# Side-chain swaps in a minibinder for ribonuclease P protein

The target is the ribonuclease P protein component from Candidatus Yanofskybacteria.

Target sequence: MALSKQYRLKKDREFKSVFKNGKAFEANFLFIRIKPNGLKVSRFGIAAPSKIFKKAAARNAVKRTVTEALMADMDRIMPGYDVVVGFRKPPVEGSLIKNELLGILKKTKLI

Starting binder sequence: DDKLDLIYYFLWYFYAFAEKNGLKTKNANKLGDEFFDEAKEVAKKYSEKEAEKIFDKLANDAMKKLLKLN

Co-folded model of the target and the binder:
């Protein structure tokens, strides 16, 4: 499952702006960076680097898990933000990703 | 793109470093942009494994420059 195009960060400039100008929040194995965007929707970029996940299948699986969690709750997520979701270290289990993502979204008041 | 995700990982690492050290300044923004542009060129030339080593060096060099400027 992929995010619908309206909810995706696509351009290098958009990602750079979130890193430069966004506010950082870190959890156990995820981080997010959040920047107001002035739009009527929130947009998401997902980074699953090979430094953290050595196999391409693993990278695709964790991206899909994050995407599914975001889409399941998209109507509850506060609009108007550009968000980068990334991994700072591997999760102990892939099953922990959805709960940590929800936790950090609540902590940041996006949900 | 796998190489782009690596670039974002090291960009995050650089900005986290700047923030933790109170160096989130115009200089950090300039060095972050330079890192990104250089990393994109490296991504065109090198395998993912080789590029990772170069990104690591580029990010660490950017952090050293930031400390030197501030």
């Amino acid at each position: 499952m992929a995010l619908s195009k309206q909810y995706r960060l696509k351009k290098d400039r958009e990602f750079k702006s979130v890193f430069k100008n966004g506010k950082a929040f870190e959890a156990n194995f995820l981080f997010i960076r959040i920047k107001p965007n002035g739009l009527k929707v929130s947009r998401f970029g997902i980074a699953a680097p090979s430094k953290i996940f050595k196999k391409a299948a693993a990278r695709n699986a964790v991206k899909r898990t994050v995407t599914e969690a975001l889409m399941a709750d998209m109507d509850r997520i506060m609009p108007g933000y550009d968000v980068v979701v990334g991994f700072r270290k591997p999760p102990v289990e892939g099953s922990l990703i959805k709960n940590e993502l929800l936790g950090i979204l609540k902590k940041t008041k996006l949900i | 793109d796998d190489k782009l995700d690596l670039i974002y990982y090291f960009l995050w690492y650089f900005y986290a470093f700047a923030e933790k050290n109170g160096l989130k300044t115009k200089n950090a923004n300039k060095l972050g942009d330079e890192f990104f542009d250089e990393a994109k060129e490296v991504a065109k030339k090198y395998s993912e494994k080789e590029a990772e080593k170069i990104f690591d060096k580029l990010a660490n060099d950017a952090m050293k420059k930031l400390l030197k400027l501030n």

All structures and effects on binding described here are computed, and none is measured.

## Mutant 1

In the binder's first helix, the swaps are Leu4 to Val and Trp12 to Tyr. The predicted effect is neutral. Position 4 only grazes target Asp12 with either side chain. Tyr12 keeps the tryptophan's contacts with target Phe19, Phe31 and Arg88 and adds hydrogen bonds to Glu26 and Arg88, yet the pair brings no net gain. The starting design remains the current lead.

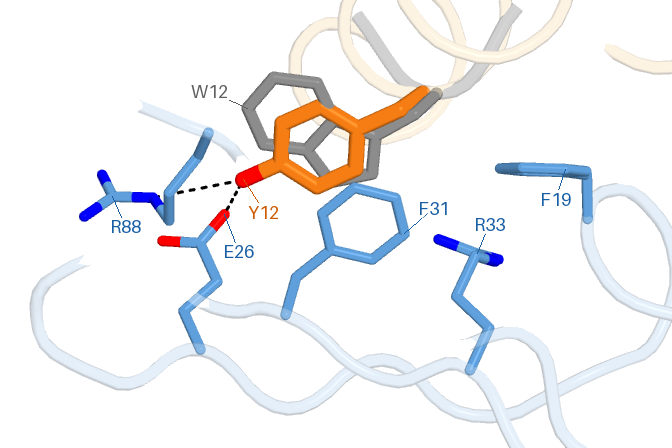
Trp12 to Tyr, with the old side chain in gray, the new in orange, and target Phe19, Glu26, Phe31, Arg33 and Arg88 in blue. The close-ups each come from a single predicted structure, whose polar contacts are dashed; a bond that most other predictions lack is treated as absent in the text.

## Mutant 2

Swapping Tyr9 to Phe and Asn27 to Ile has a positive predicted effect. Phe9 still lies against target Pro49 and Lys51 and now also meets Ile52, while position 27 makes no lasting contact in either form. A ring without a hydroxyl may suit this largely nonpolar patch better, although neither swap is tested alone. Both enter the current lead.

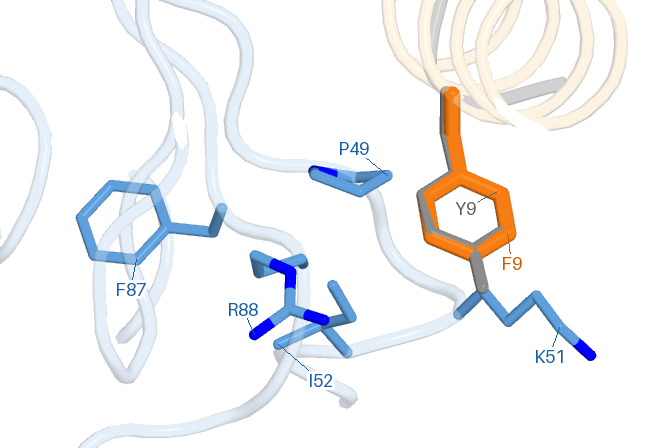
Tyr9 to Phe, beside target Pro49, Lys51 and Ile52.

## Mutant 3

This mutant combines Asp5 to Glu with Lys20 to His, and the predicted effect is negative. Glu5 retains the salt bridge to target Lys63 and the hydrogen bond to the Ala48 backbone, but no longer fits closely against Ala47 and Ala48. Its extra methylene may be too much for the site. Binder His20 has no steady partner, and any relief from removing a positive charge near target Arg88 fails to rescue the pair.

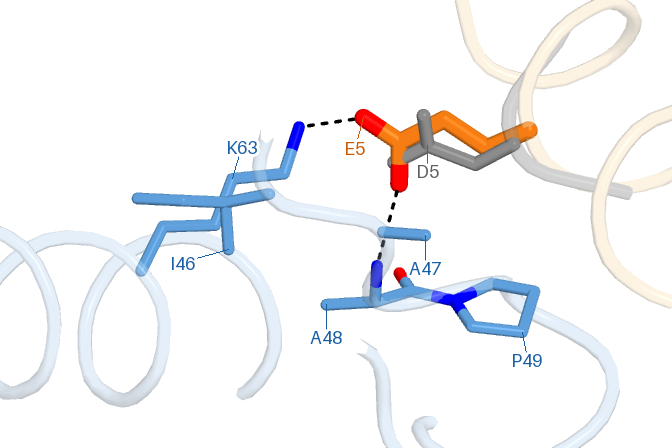
Asp5 to Glu, with target Ala47, Ala48, Pro49 and Lys63.

## Mutant 4

For Tyr8 to Ala with Glu19 to Asp, the prediction is negative. Tyr8 spans target Phe15, Phe19 and Ala47, whereas alanine reaches only Phe19. Binder Asp19, a carbon shorter than glutamate, loses the salt bridge to target Arg33. Either shortening could account for the decline, and neither is kept.

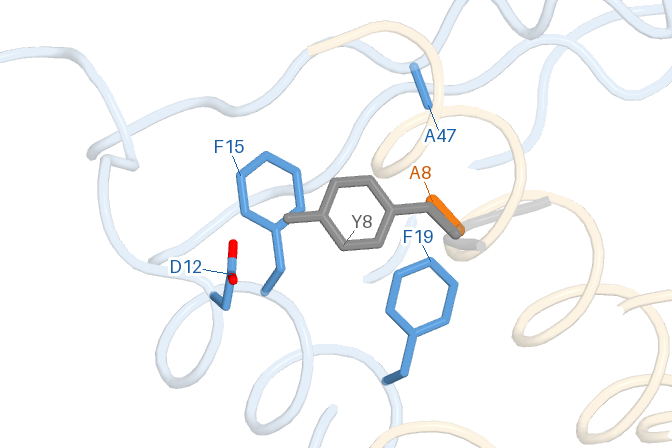
Tyr8 to Ala, among target Asp12, Phe15, Phe19 and Ala47.

## Mutant 5

Changing Tyr15 to Met and Glu48 to Gln gives a strongly negative predicted effect. The Tyr15 ring rests on target Phe19 and Lys20, which methionine merely brushes. In the third helix, Gln48 loses the glutamate's hydrogen bond to target Ser50, and binder Glu52 loses its salt bridge to target Lys51. The cost may come from either site or both.

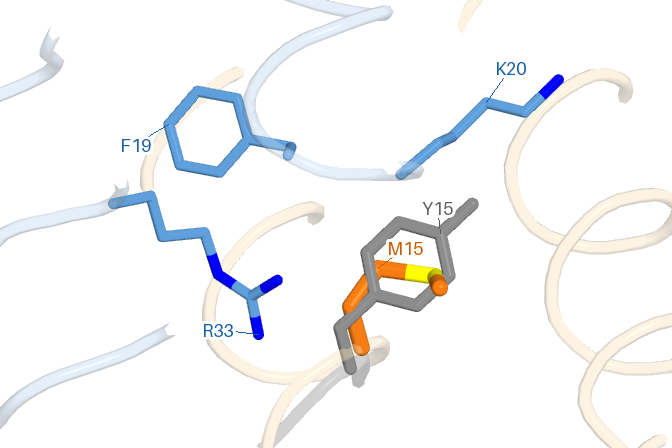
Tyr15 to Met, near target Phe19, Lys20 and Arg33.

## Mutant 6

Next come Asp5 to Phe and Tyr15 to Gln. The predicted effect is strongly negative. The mutant cannot be placed reliably on the target, so only the old contacts offer guidance. Phenylalanine cannot replace the aspartate's bonds to target Lys63 and the Ala48 backbone, and glutamine offers no ring to target Phe19. Both are plausible causes.

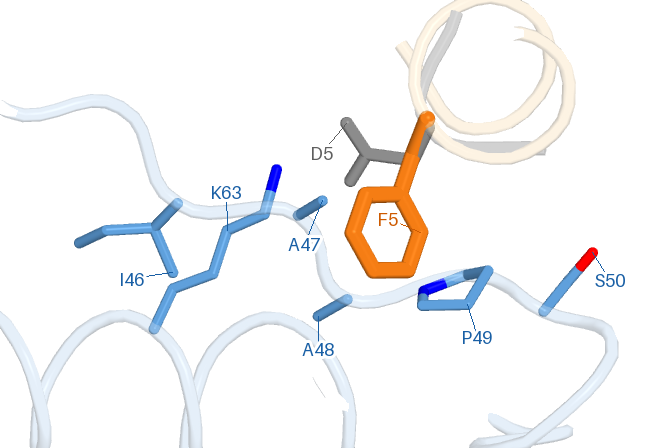
Asp5 to Phe, laid onto the earlier design's pose, with target Ala47, Ala48, Pro49 and Lys63.

## Mutant 7

A single swap, Leu4 to Met, has a positive predicted effect. Leucine hardly reaches target Asp12, but methionine settles against it. The longer, unbranched chain probably spans a gap that both leucine and the valine of mutant 1 leave open. Met4 joins the current lead.

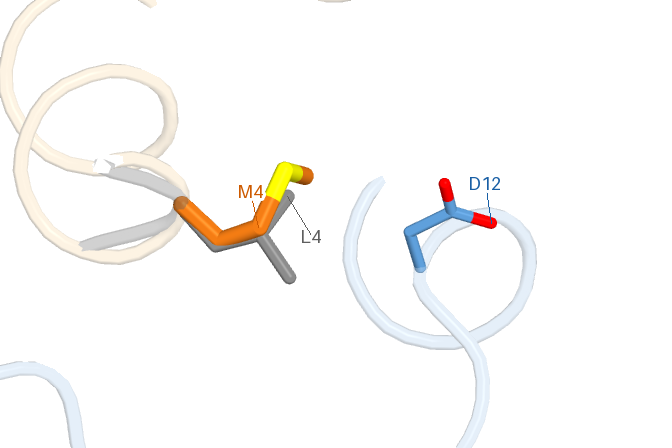
Leu4 to Met, beside target Asp12.

## Mutant 8

With Asp2 to Gln and Lys24 to Trp, the predicted effect is strongly negative. Neutral Gln2 gives up the salt bridge to target Arg59. In the binder's loop, Trp24 loses the lysine's hydrogen bond to the backbone of target Lys20 and only skims the surface. Trading specific polar interactions for loose contact is a likely explanation.

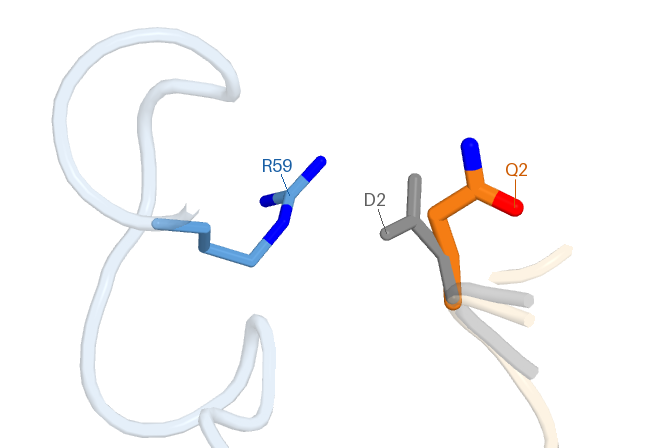
Asp2 to Gln, next to target Arg59.

## Mutant 9

The swap is Tyr8 to Arg, and its predicted effect is strongly negative. Arginine still touches target Phe15 and Phe19 but loses Ala47, and binder Met4, Leu11 and Trp12 also shed contacts. A charged group is probably ill suited to this hydrophobic patch. Taken with mutant 4, the result suggests a need for both bulk and a largely nonpolar surface.

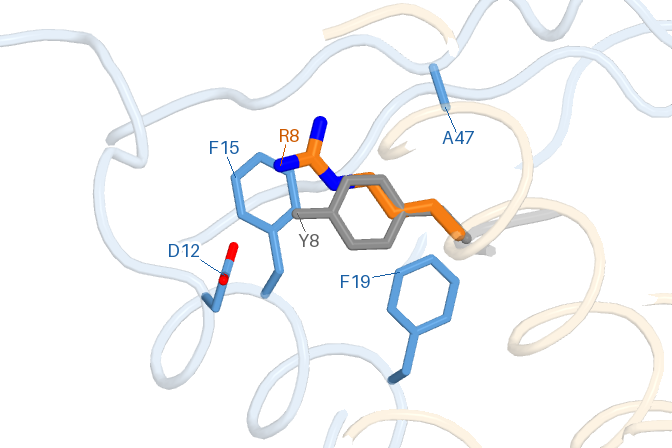
Tyr8 to Arg, with target Asp12, Phe15, Phe19 and Ala47.

## Mutant 10

In the second helix, Phe36 to Gln accompanies Lys40 to Arg. The prediction is strongly negative. Gln36 stays against target Lys16 and Arg40 preserves the salt bridge to target Asp12, but both lose their packing against Asp12, as does binder Met4. Charge pairing alone thus seems insufficient at this aspartate.

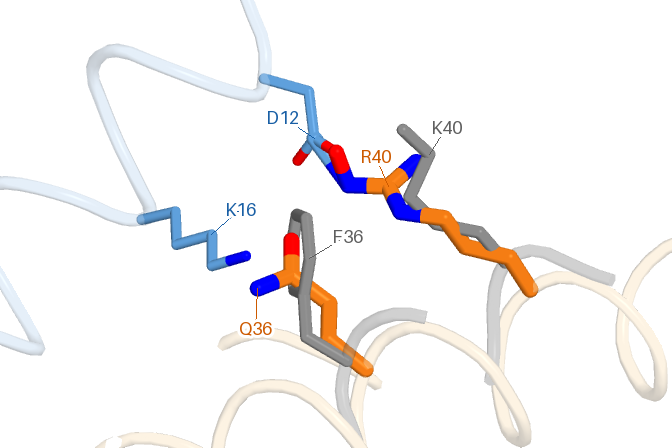
Phe36 to Gln and Lys40 to Arg, near target Asp12 and Lys16.

## Mutant 11

On its own, Asp2 to Tyr has a negative predicted effect. The salt bridge to target Arg59 gives way to a glancing contact, and binder Asp5 slips off target Pro49. Like glutamine in mutant 8, tyrosine is uncharged, which suggests that the negative charge is what matters here.

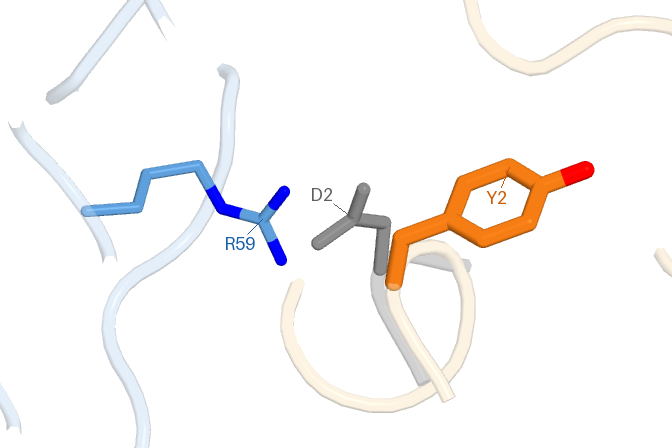
Asp2 to Tyr, beside target Arg59.

## Mutant 12

Pairing Leu6 to Phe with Phe10 to Leu yields a negative prediction. Both original residues lean on target Lys51. Phe6 continues to do so, but Leu10 loses steady contact with the target. Although the binder's composition is unchanged, position 10 may need the ring's reach, and contacts lost elsewhere could also contribute.

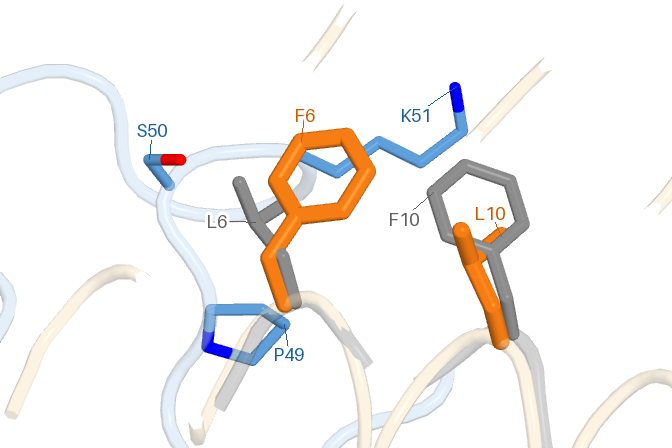
Leu6 to Phe and Phe10 to Leu, with target Pro49, Ser50 and Lys51.

## Mutant 13

For Phe9 to Glu, the predicted effect is strongly negative. No reliable bound arrangement emerges, so the new contacts are unknown. The swap removes the ring that covers target Pro49, Lys51 and Ile52. Despite the nearby lysine, this patch appears to prefer a nonpolar face to an opposite charge.

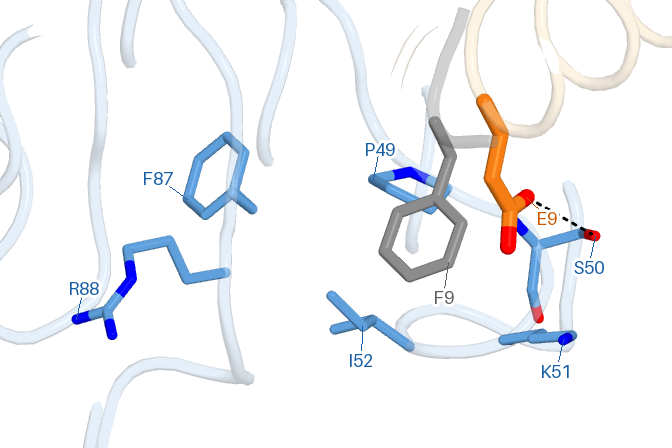
Phe9 to Glu, shown with target Pro49, Lys51 and Ile52.

## Mutant 14

This mutant carries Leu11 to Ile and Glu19 to Pro, with a strongly negative predicted effect. Ile11 maintains contact with target Lys16 and Phe19. Pro19 forfeits the salt bridge to target Arg33, and binder Trp12 loses its interactions with target Glu26 and Arg88. Proline lacks a backbone amide hydrogen and may distort the first helix, though its effect is not isolated.

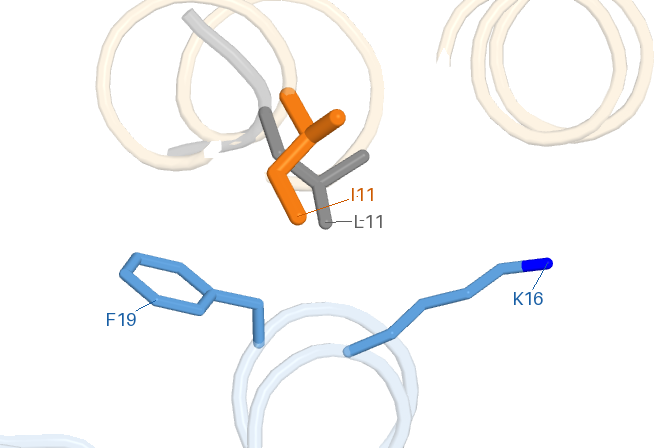
Leu11 to Ile, near target Lys16 and Phe19.

## Mutant 15

The swaps are Phe14 to Tyr and Asn29 to Lys, and the predicted effect is positive. Position 14 has no lasting target contact before or after. Lys29 remains against target Lys20 and adds a hydrogen bond to Asn21, while binder Lys24 gains one to the backbone of target Phe19. These bonds may explain the gain, but the credit cannot be assigned to either swap. Both pass into the current lead.

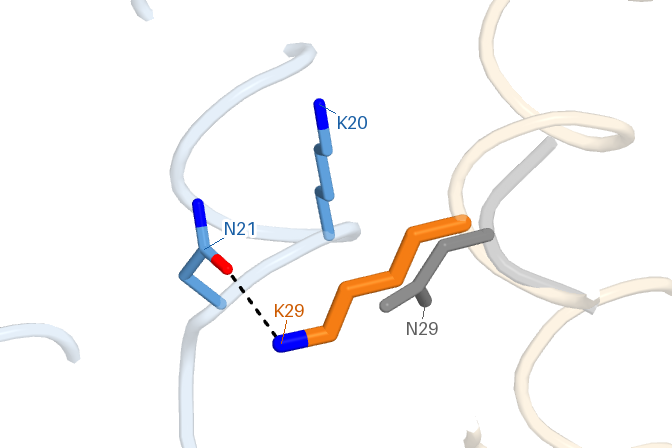
Asn29 to Lys, beside target Lys20 and Asn21.

## Mutant 16

Combining Leu11 to Val with Phe36 to Leu has a strongly negative predicted effect. Val11 holds on to target Phe19 but loses Lys16, while Leu36 keeps target Lys16 but loses Asp12. Binder Met4 also parts from Asp12. The smaller side chains probably leave this region underfilled, echoing mutant 10, and neither is kept.

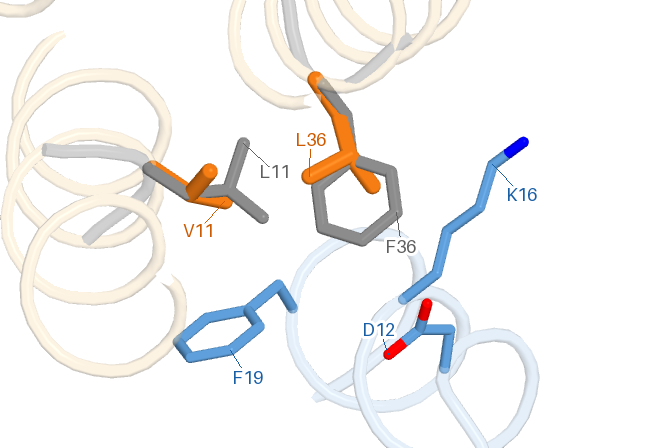
Leu11 to Val and Phe36 to Leu, with target Asp12, Lys16 and Phe19.

## What the target wants from a binder

The best design is mutant 15, which carries Leu4 to Met, Tyr9 to Phe, Phe14 to Tyr, Asn27 to Ile and Asn29 to Lys. Its predicted binding is far better than that of the starting design, and its interface is modelled with confidence.

Final binder sequence: DDKMDLIYFFLWYYYAFAEKNGLKTKIAKKLGDEFFDEAKEVAKKYSEKEAEKIFDKLANDAMKKLLKLN

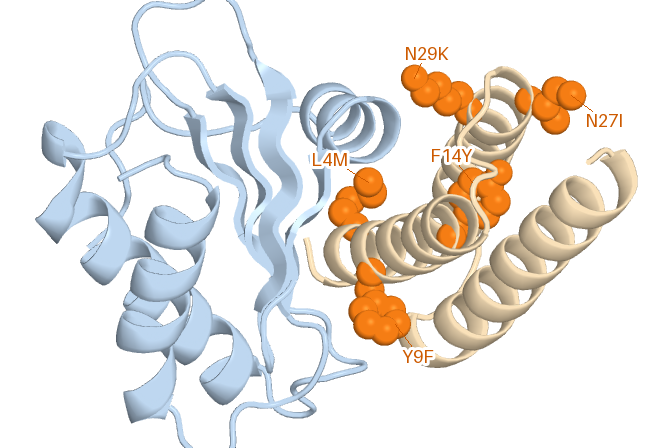
The final complex, with the target in pale blue, the binder in pale orange and the side chains that differ from the start as orange spheres.

The predictions favor a first helix rich in large, mostly nonpolar side chains. Binder Tyr8, Leu11, Trp12 and Tyr15 surround target Phe19, with tyrosine apparently tolerated at position 12. Phe9 covers target Pro49, Lys51 and Ile52, with Leu6 and Phe10 also against Lys51. Met4, together with Phe36 and Lys40 of the second helix, fits closely around target Asp12.

Around this core, they favor acidic residues of suitable length: Asp2 for target Arg59, Asp5 for target Lys63 and the Ala48 backbone, and Glu19 for target Arg33. Binder Lys24, Lys29 and Glu48 supply hydrogen bonds.

Single swaps support these preferences at positions 2, 4, 8 and 9, while the rest are inferred from paired swaps. The predictions argue against charge at positions 8 and 9, removing the acids, shrinking the core side chains, and placing proline in the first helix.